The target was a transporter from a Myxococcales bacterium, possibly a single domain of it.

Target sequence: MNAHRELNELLAKLKPQLLDGPFVFCTLDEQAMPAASNLQPRASVMEPEGLSVVLTEAQARDLGLPYEGVFRCITLTVQSSLEAVGLTAAVATALADDGIAANVIAGRHHDHLLVPQAQASEAMQTLRRLSASVR

Starting nanobody (VHH), numbered sequentially along the chain: EVKLVESGGGLVQPGGSLRLSCAASGSTSSIVIMGWYRQTPGKQRDLVADINLIGRTNYGDSVKGRFTISRDNTKNTVYLQMNSLKPEDTAVYYCYGLSSSGSGYWGQGTQVTVSS

In silico complex, binder last:
Amino acid sequence: MNAHRELNELLAKLKPQLLDGPFVFCTLDEQAMPAASNLQPRASVMEPEGLSVVLTEAQARDLGLPYEGVFRCITLTVQSSLEAVGLTAAVATALADDGIAANVIAGRHHDHLLVPQAQASEAMQTLRRLSASVR
Amino acid sequence: EVKLVESGGGLVQPGGSLRLSCAASGSTSSIVIMGWYRQTPGKQRDLVADINLIGRTNYGDSVKGRFTISRDNTKNTVYLQMNSLKPEDTAVYYCYGLSSSGSGYWGQGTQVTVSS
Repeated sequence: MNAHRELNELLAKLKPQLLDGPFVFCTLDEQAMPAASNLQPRASVMEPEGLSVVLTEAQARDLGLPYEGVFRCITLTVQSSLEAVGLTAAVATALADDGIAANVIAGRHHDHLLVPQAQASEAMQTLRRLSASVR
Repeated sequence: EVKLVESGGGLVQPGGSLRLSCAASGSTSSIVIMGWYRQTPGKQRDLVADINLIGRTNYGDSVKGRFTISRDNTKNTVYLQMNSLKPEDTAVYYCYGLSSSGSGYWGQGTQVTVSS
């Protein structure tokens, strides 16, 4: 098996896309699950502290939900399997080497990155350079 | 601590109307989402309707077009106008609220019975 060739092919086709709108993370308690359909979070995950949800900043502000930090979302439009090896690591390493925090959310079809709003343009440049480096 | 108190349940004939109210009291936190769930014996609570602070609503499929949810944000009170009631609407109706602290709360429930 040639895992480096497969990884390089995914990286060459990375095609990062910066999504509209800033996003924030909020924590809701376990009894808040009924509210999820109204909130329509971009992502949610149950943690010991409660349900973590990703909402637009506008929604959180309008509803008065507390949050820390404001993020932008970059979708990696290349499709990757949940069993792929190395894609997430390469992306996170490239961002870390440039001093950019990456909060990765794996979807069924794509990986999504939440990066600090102030670093979103730099993060896009980092990802484009990573993709170009393997072509 | 937030306390949710339902009122307005009762017995009504098929085709009739009923209006439920639920008032939130206790904590000074805003109640971000308020709504109604219903439960028949042996089944899980199902969404009837909810509404958030800025007016976005959801409705359960079986009540769309017949029920209307509204709220008065200054009183932290939610209302459910139930029209064209059917025997299948018979249930205990529970008020639900999500506070701005991220905590969810339930009321004690009010019985609605639709029977001729």

Binding was never measured: all structures and outcomes described here were computed by a predictive model.

## Trial 1

The binder changes I51E and G102D ranked far lower than the starting design, which remained the reference. I51 in CDR2 had only grazed target N38, while G102 in CDR3 had made a backbone-to-backbone hydrogen bond with target D29. The variant had no reliable pose. A carboxylate near D29 may have been repelled, or the charge at 51 may have disturbed the nanobody's fold.

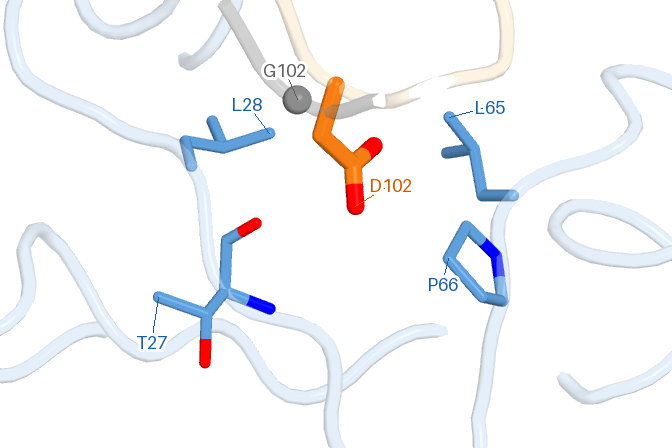
G102D near target T27, L28, L65 and P66, with old side chains gray, new ones orange and target residues blue in all close-ups. Here and below, any dashes link polar atoms that lie close in one sampled model; a bond that most other predictions lack is treated as absent in the text.

## Trial 2

With I54L and G102R, the binder outperformed the reference in silico and replaced it. In CDR2, L54 kept the contact with target D62 and also reached L63 in the same helix. R102 preserved the backbone bond to target D29 and laid its long side chain against T27, L28 and P66, plausibly covering surface that glycine had left bare. Binder V32 also gained contact with target L65, and binder Y96 a hydrogen bond to the backbone of target A32.

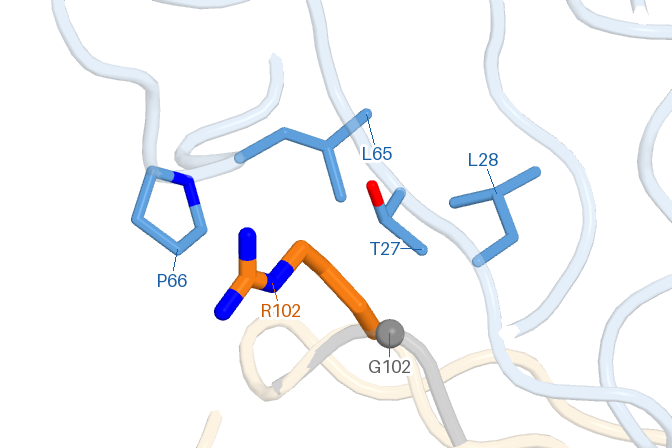
G102R beside target T27, L28, L65 and P66.

## Trial 3

N52S and R56L, both in CDR2, ranked far lower and were discarded. Binder N52 had hydrogen-bonded to target N38 and rested against L63, while R56 had bonded to both N38 and Q40. No dependable complex was predicted. Serine may be too short to reach N38, and a leucine side chain cannot form hydrogen bonds.

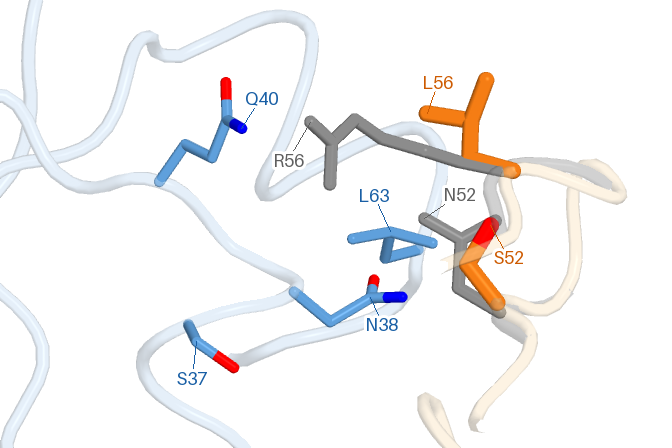
R56L and N52S, laid onto the reference pose, with target S37, N38, Q40 and L63.

## Trial 4

The variant carrying I51H and G104L underperformed by a wide margin and was not kept. Binder I51 had been peripheral to target N38, and G104 in CDR3 had lightly touched target D29, Q31 and A32. Such slight contacts did not explain why the pose became uncertain, although leucine might have crowded the start of the target helix.

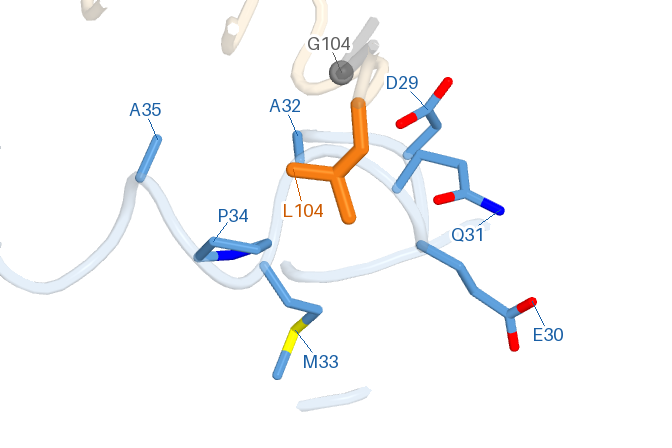
G104L, laid onto the reference pose, beside target residues D29 through A35.

## Trial 5

Two CDR3 changes, Y96N and S100D, ranked higher and gave the new reference. Binder Y96 had bonded to the backbone of target Q31 and A32 and leaned on P34 and A35; the smaller N96 retained only the Q31 bond and the P34 contact. D100, like the serine before it, merely skirted target G64, L65 and P66. Binder L98 gained contact with target L28, while S103 lost its bond to target D29. Removing the ring may have let CDR3 settle more closely, but neither change was tested alone.

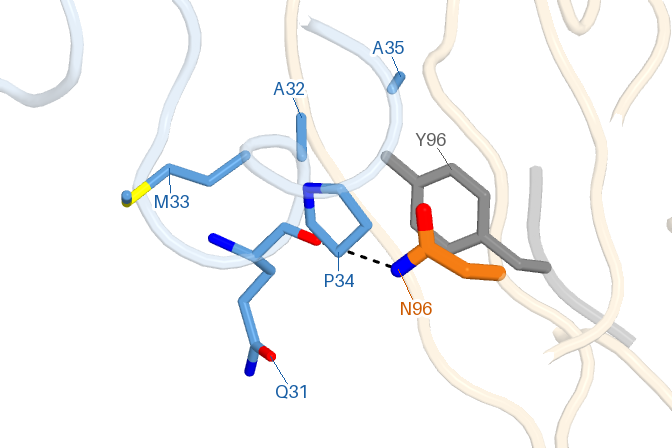
Y96N against target Q31, A32, M33, P34 and A35.

## Trial 6

D50N with R56N ranked about level with the reference, which was retained. In CDR2, N50 kept the aspartate's hydrogen bond and packing with target N38 and added a bond to S37. N56 still bonded to N38 through its own backbone, but lost the arginine's bond to the N38 backbone and its hold on Q40. Binder N52 gained packing against target N38, and N58 a bond to the target S37 backbone. Gains and losses may have cancelled, and neither charge appeared essential when both were removed together.

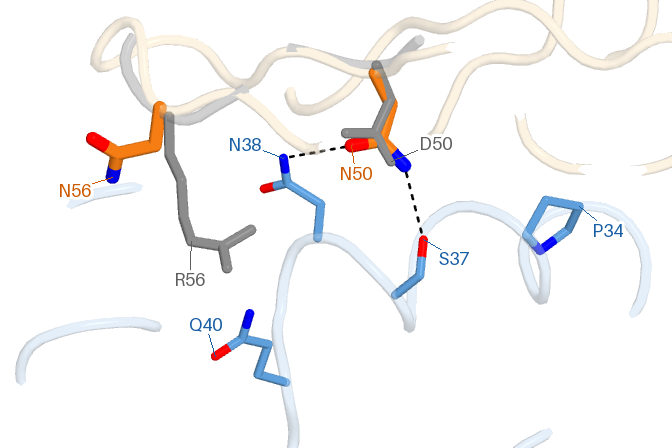
D50N and R56N with target P34, S37, N38 and Q40.

## Trial 7

D50L and R56Q underperformed severely, leaving the reference unchanged. Binder D50 and R56 had both hydrogen-bonded to target N38, and the variant could not be placed with confidence. Leucine resembles aspartate in shape but offers the N38 amide no polar partner, a plausible cause, though glutamine at 56 may also have contributed.

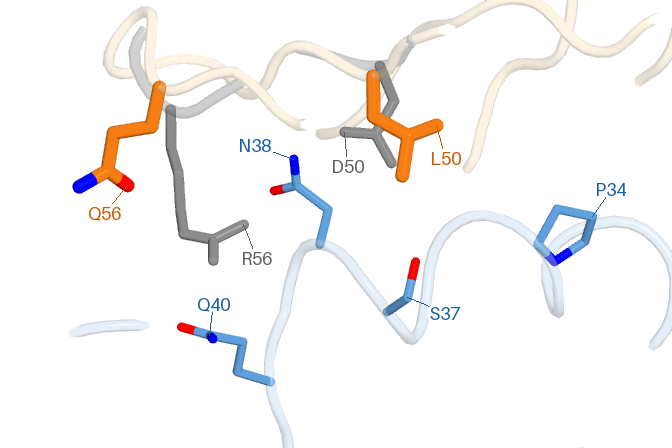
R56Q and D50L, laid onto the reference pose, with target P34, S37, N38 and Q40.

## Trial 8

The CDR3 pair D100T and S103N ranked far lower and was dropped. Binder residue 100 moved from the fringe of target G64, L65 and P66 to the fringe of D62, and residue 103 lost its faint contact with target D29 and A32. Binder V32 also parted from target L65, and R102 from target L28. These peripheral positions may therefore influence how their neighbors sit on the nonpolar surface.

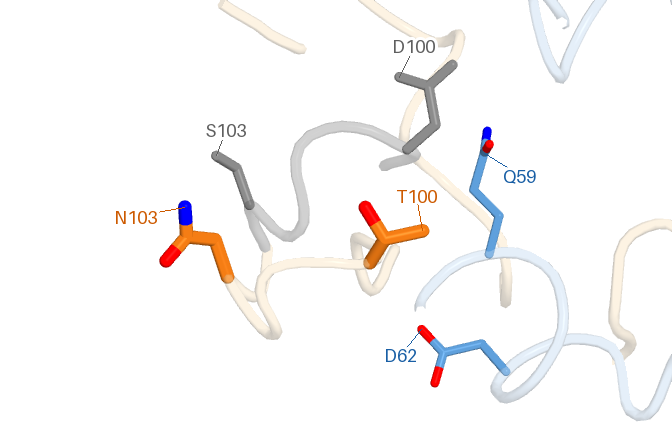
D100T and S103N, with the old binder laid onto the new pose, near target Q59 and D62.

## Trial 9

Combining I33R and L53M produced a far lower rank, and the reference stood. Binder I33 in CDR1 had nestled against target A35, N38 and L39, whereas L53 in CDR2 had scarcely reached target L63. No credible pose emerged. Forcing a long, charged side chain into the largely nonpolar site at 33 seemed the likelier problem, but it was not isolated.

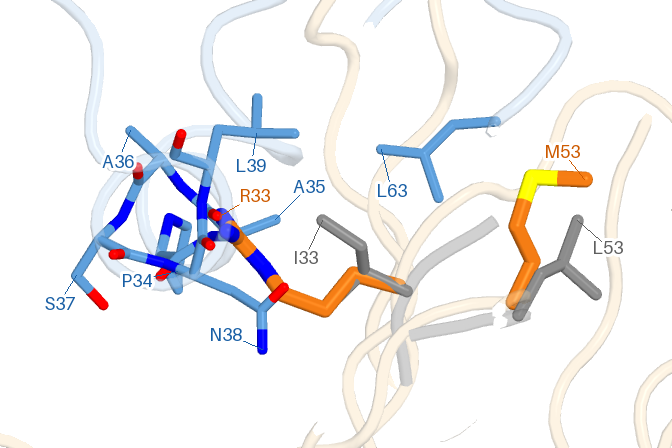
L53M and I33R, laid onto the reference pose, with target P34 through L39 and L63.

## Trial 10

D50E together with R102Y underperformed greatly and was rejected. Binder D50 had bonded to target N38, and R102 had lain along target T27, L28 and P66 while bonding to the backbones of D29 and P66. The predicted placement became unreliable. Glutamate may have overshot N38, or the rigid ring may have fitted poorly where arginine could bend.

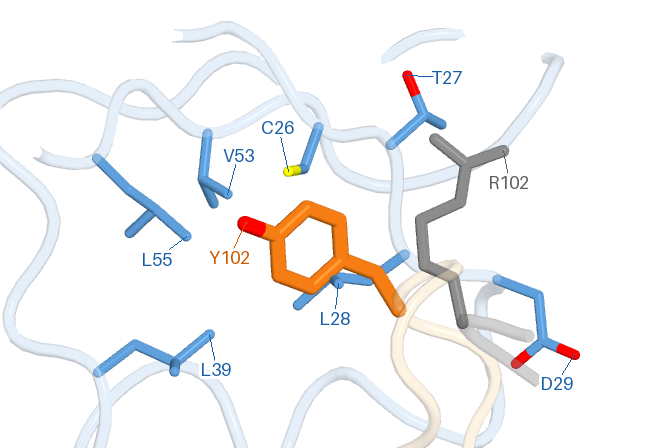
R102Y, laid onto the reference pose, with target C26, T27, L28, D29, L39, V53 and L55.

## Trial 11

The CDR3 changes R102L and G104F ranked far below the reference and were not adopted. Binder R102 and G104 had each hydrogen-bonded to target D29 through their backbones, and the variant yielded no trustworthy pose. Leucine gave up the arginine's reach and polarity, while phenylalanine added bulk where there had been no side chain. This trial could not separate the two effects.

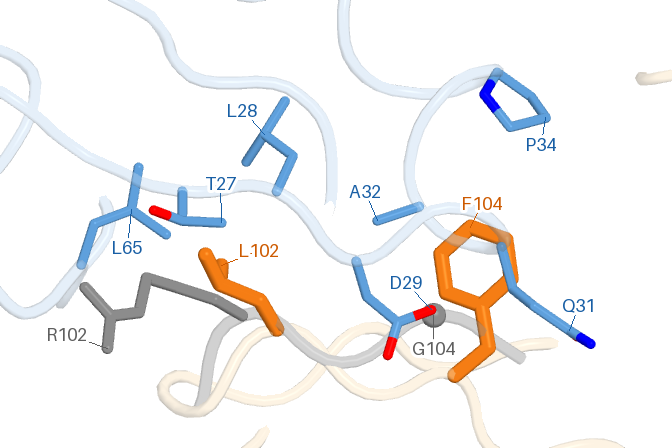
R102L and G104F with target T27, L28, D29, Q31, A32, P34 and L65.

## Trial 12

A binder with D50W and R102K also ranked far lower and was set aside. Neither the bond from binder D50 to target N38 nor the contacts of R102 with target T27, L28 and P66 could be followed, because the pose was unresolved. Lysine kept the charge and much of the length of arginine, so the large indole beside N38 was the more obvious suspect.

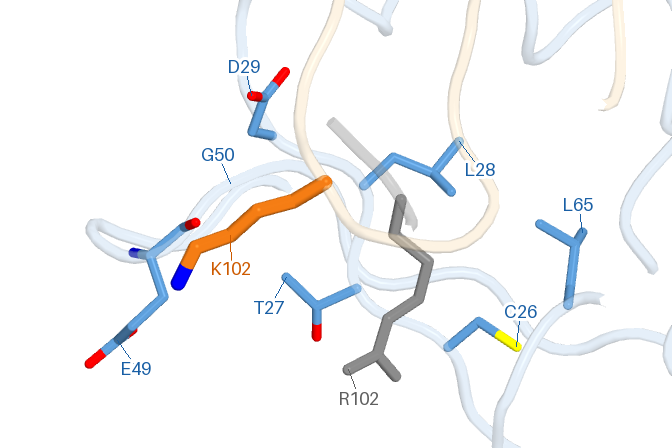
R102K, laid onto the reference pose, with target C26, T27, L28, D29, E49, G50 and L65.

## Trial 13

R56S and L98A underperformed markedly, so the reference was kept. Binder R56 had engaged target N38 and Q40, and L98 in CDR3 had covered target L28, A32 and A35. With both shortened, no convincing complex was found. Alanine probably left a gap over this nonpolar patch, and serine may have weakened the polar edge.

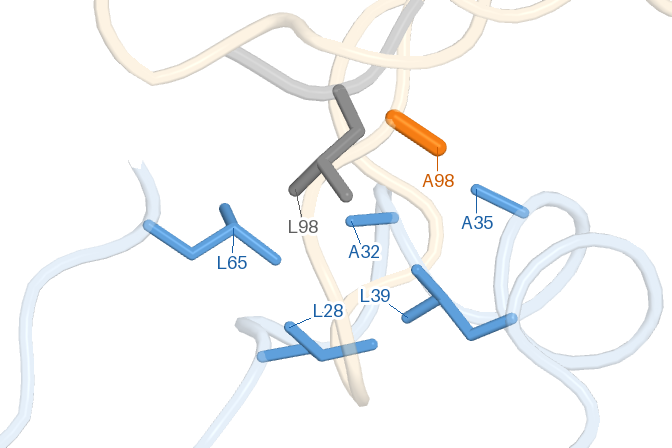
L98A, laid onto the reference pose, with target L28, A32, A35, L39 and L65.

## Trial 14

In CDR2, L53R and R56T gave a far lower rank and were not carried forward. Binder L53 had only brushed target L63, whereas R56 had bonded to target N38 and Q40. The variant's position was uncertain. Threonine probably could not reach Q40, but that contact had been lost at little net cost in trial 6, so its branching or the new charge at 53 may have mattered more.

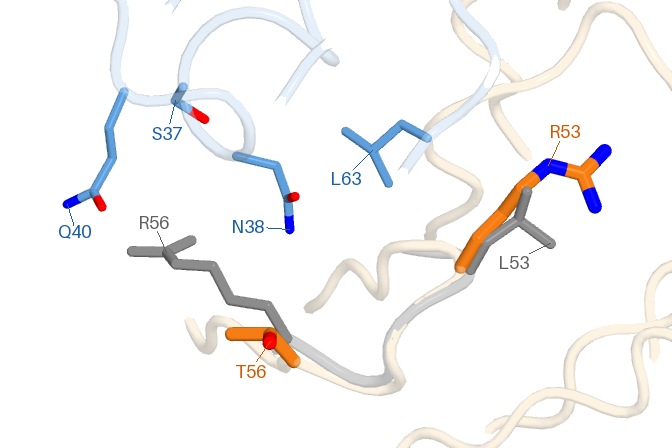
R56T and L53R, laid onto the reference pose, with target S37, N38, Q40 and L63.

## Trial 15

V32F paired with D50L fell far in rank, and the reference again remained. Binder V32 in CDR1 had fitted against target L63 and L65, and D50 had bonded to target N38. No reliable pose was obtained. Phenylalanine may have been too large, but D50L had also accompanied the drop in trial 7, so the ring's own effect was unclear.

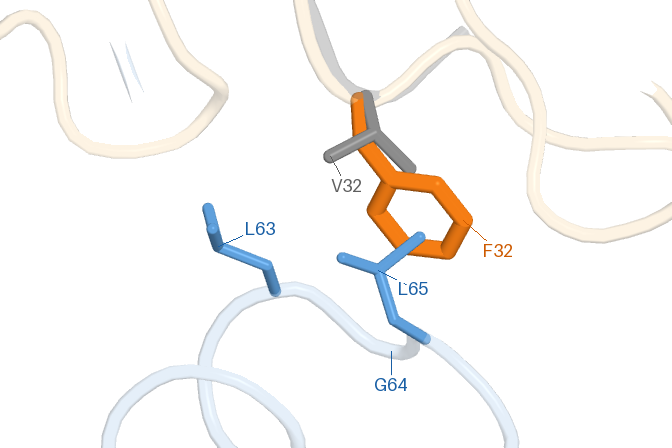
V32F, laid onto the reference pose, beside target L63, G64 and L65.

## Trial 16

With N96F and L98I in CDR3, the design underperformed substantially and was discarded. Binder F96 touched target A35 but lost the asparagine's bond to the Q31 backbone and its contact with P34. I98 still met target A32 and A35 but no longer L28, and binder N52 gained packing on target N38. Both tyrosine and asparagine at 96 had bonded to Q31, suggesting that a donor mattered there; isoleucine's different branching may have cost the L28 contact.

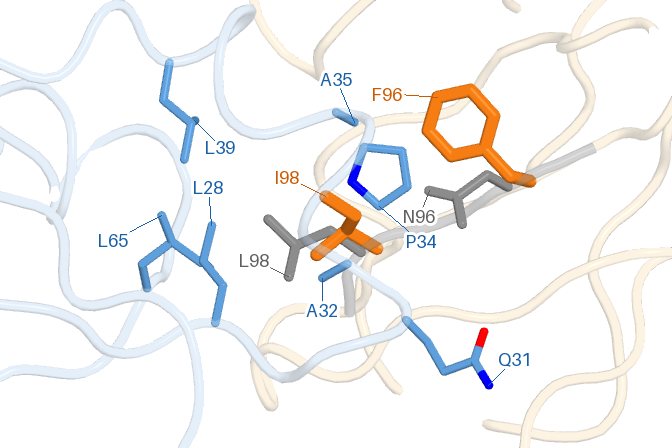
L98I and N96F with target L28, Q31, A32, P34, A35, L39 and L65.

## Trial 17

R102L and S103R, adjacent in CDR3, outperformed the reference in silico and were kept. Binder L102 retained the backbone bond to target D29 and the packing against T27 and P66. It lost the L28 contact and the bond to the P66 backbone, but newly reached C26 and L65, a fitting environment for an aliphatic side chain. R103, like serine, only skimmed target D29 and A32, so any attraction to D29 was conjectural. Leucine's acceptance here pointed to G104F as the likelier liability in trial 11.

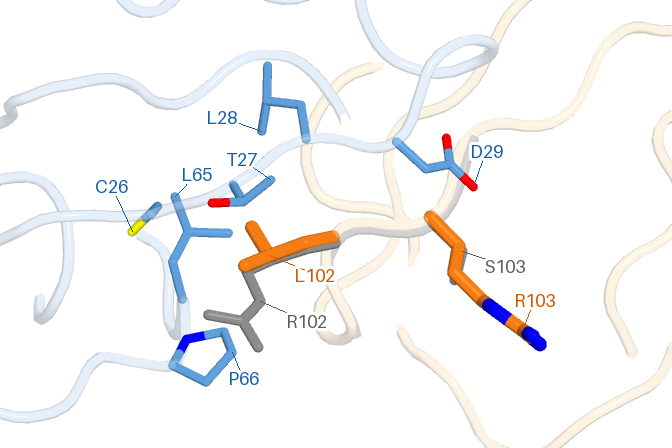
R102L and S103R with target C26, T27, L28, D29, L65 and P66.

## Final design

The best design came from trial 17 and differed from the start by I54L, Y96N, S100D, G102L and S103R. It ranked far higher than the starting nanobody, and its interface was predicted with confidence.

Final sequence: EVKLVESGGGLVQPGGSLRLSCAASGSTSSIVIMGWYRQTPGKQRDLVADINLLGRTNYGDSVKGRFTISRDNTKNTVYLQMNSLKPEDTAVYYCNGLSDSLRGYWGQGTQVTVSS

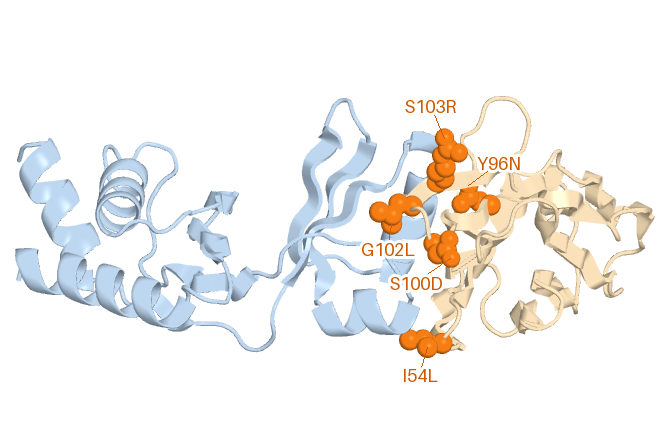
The final complex, with the target pale blue, the binder pale orange and side chains that differ from the start as orange spheres.

## What the predictions favor

The predictions favored medium-sized aliphatic side chains over the target's nonpolar surface. Binder V32 met target L63 and L65, I33 met A35, N38 and L39, and L54 met D62 and L63. Binder L98 covered target L28, A32 and A35, and L102 covered C26, T27, L65 and P66, a region that also accommodated arginine.

Target N38 was the polar center, bonded by binder D50, N52 and R56. Short hydrogen-bonding side chains suited 50 and 52, and asparagines at 50 and 56 were tolerated together. A donor at binder 96, asparagine in the best design, engaged the target Q31 backbone. The backbones of binder 102 and G104 held target D29, while framework Y37 and W106, never varied, rested on target P34.

Because all changes came in pairs, the cautions are inferences. The predictions argued against nonpolar or longer side chains at binder 50, bulk at 104, arginine at 33, phenylalanine at 96, and shortening or rebranching L98. Variants that altered I51 or L53 also ranked far lower, so light contact with the target did not mark a position as free to change.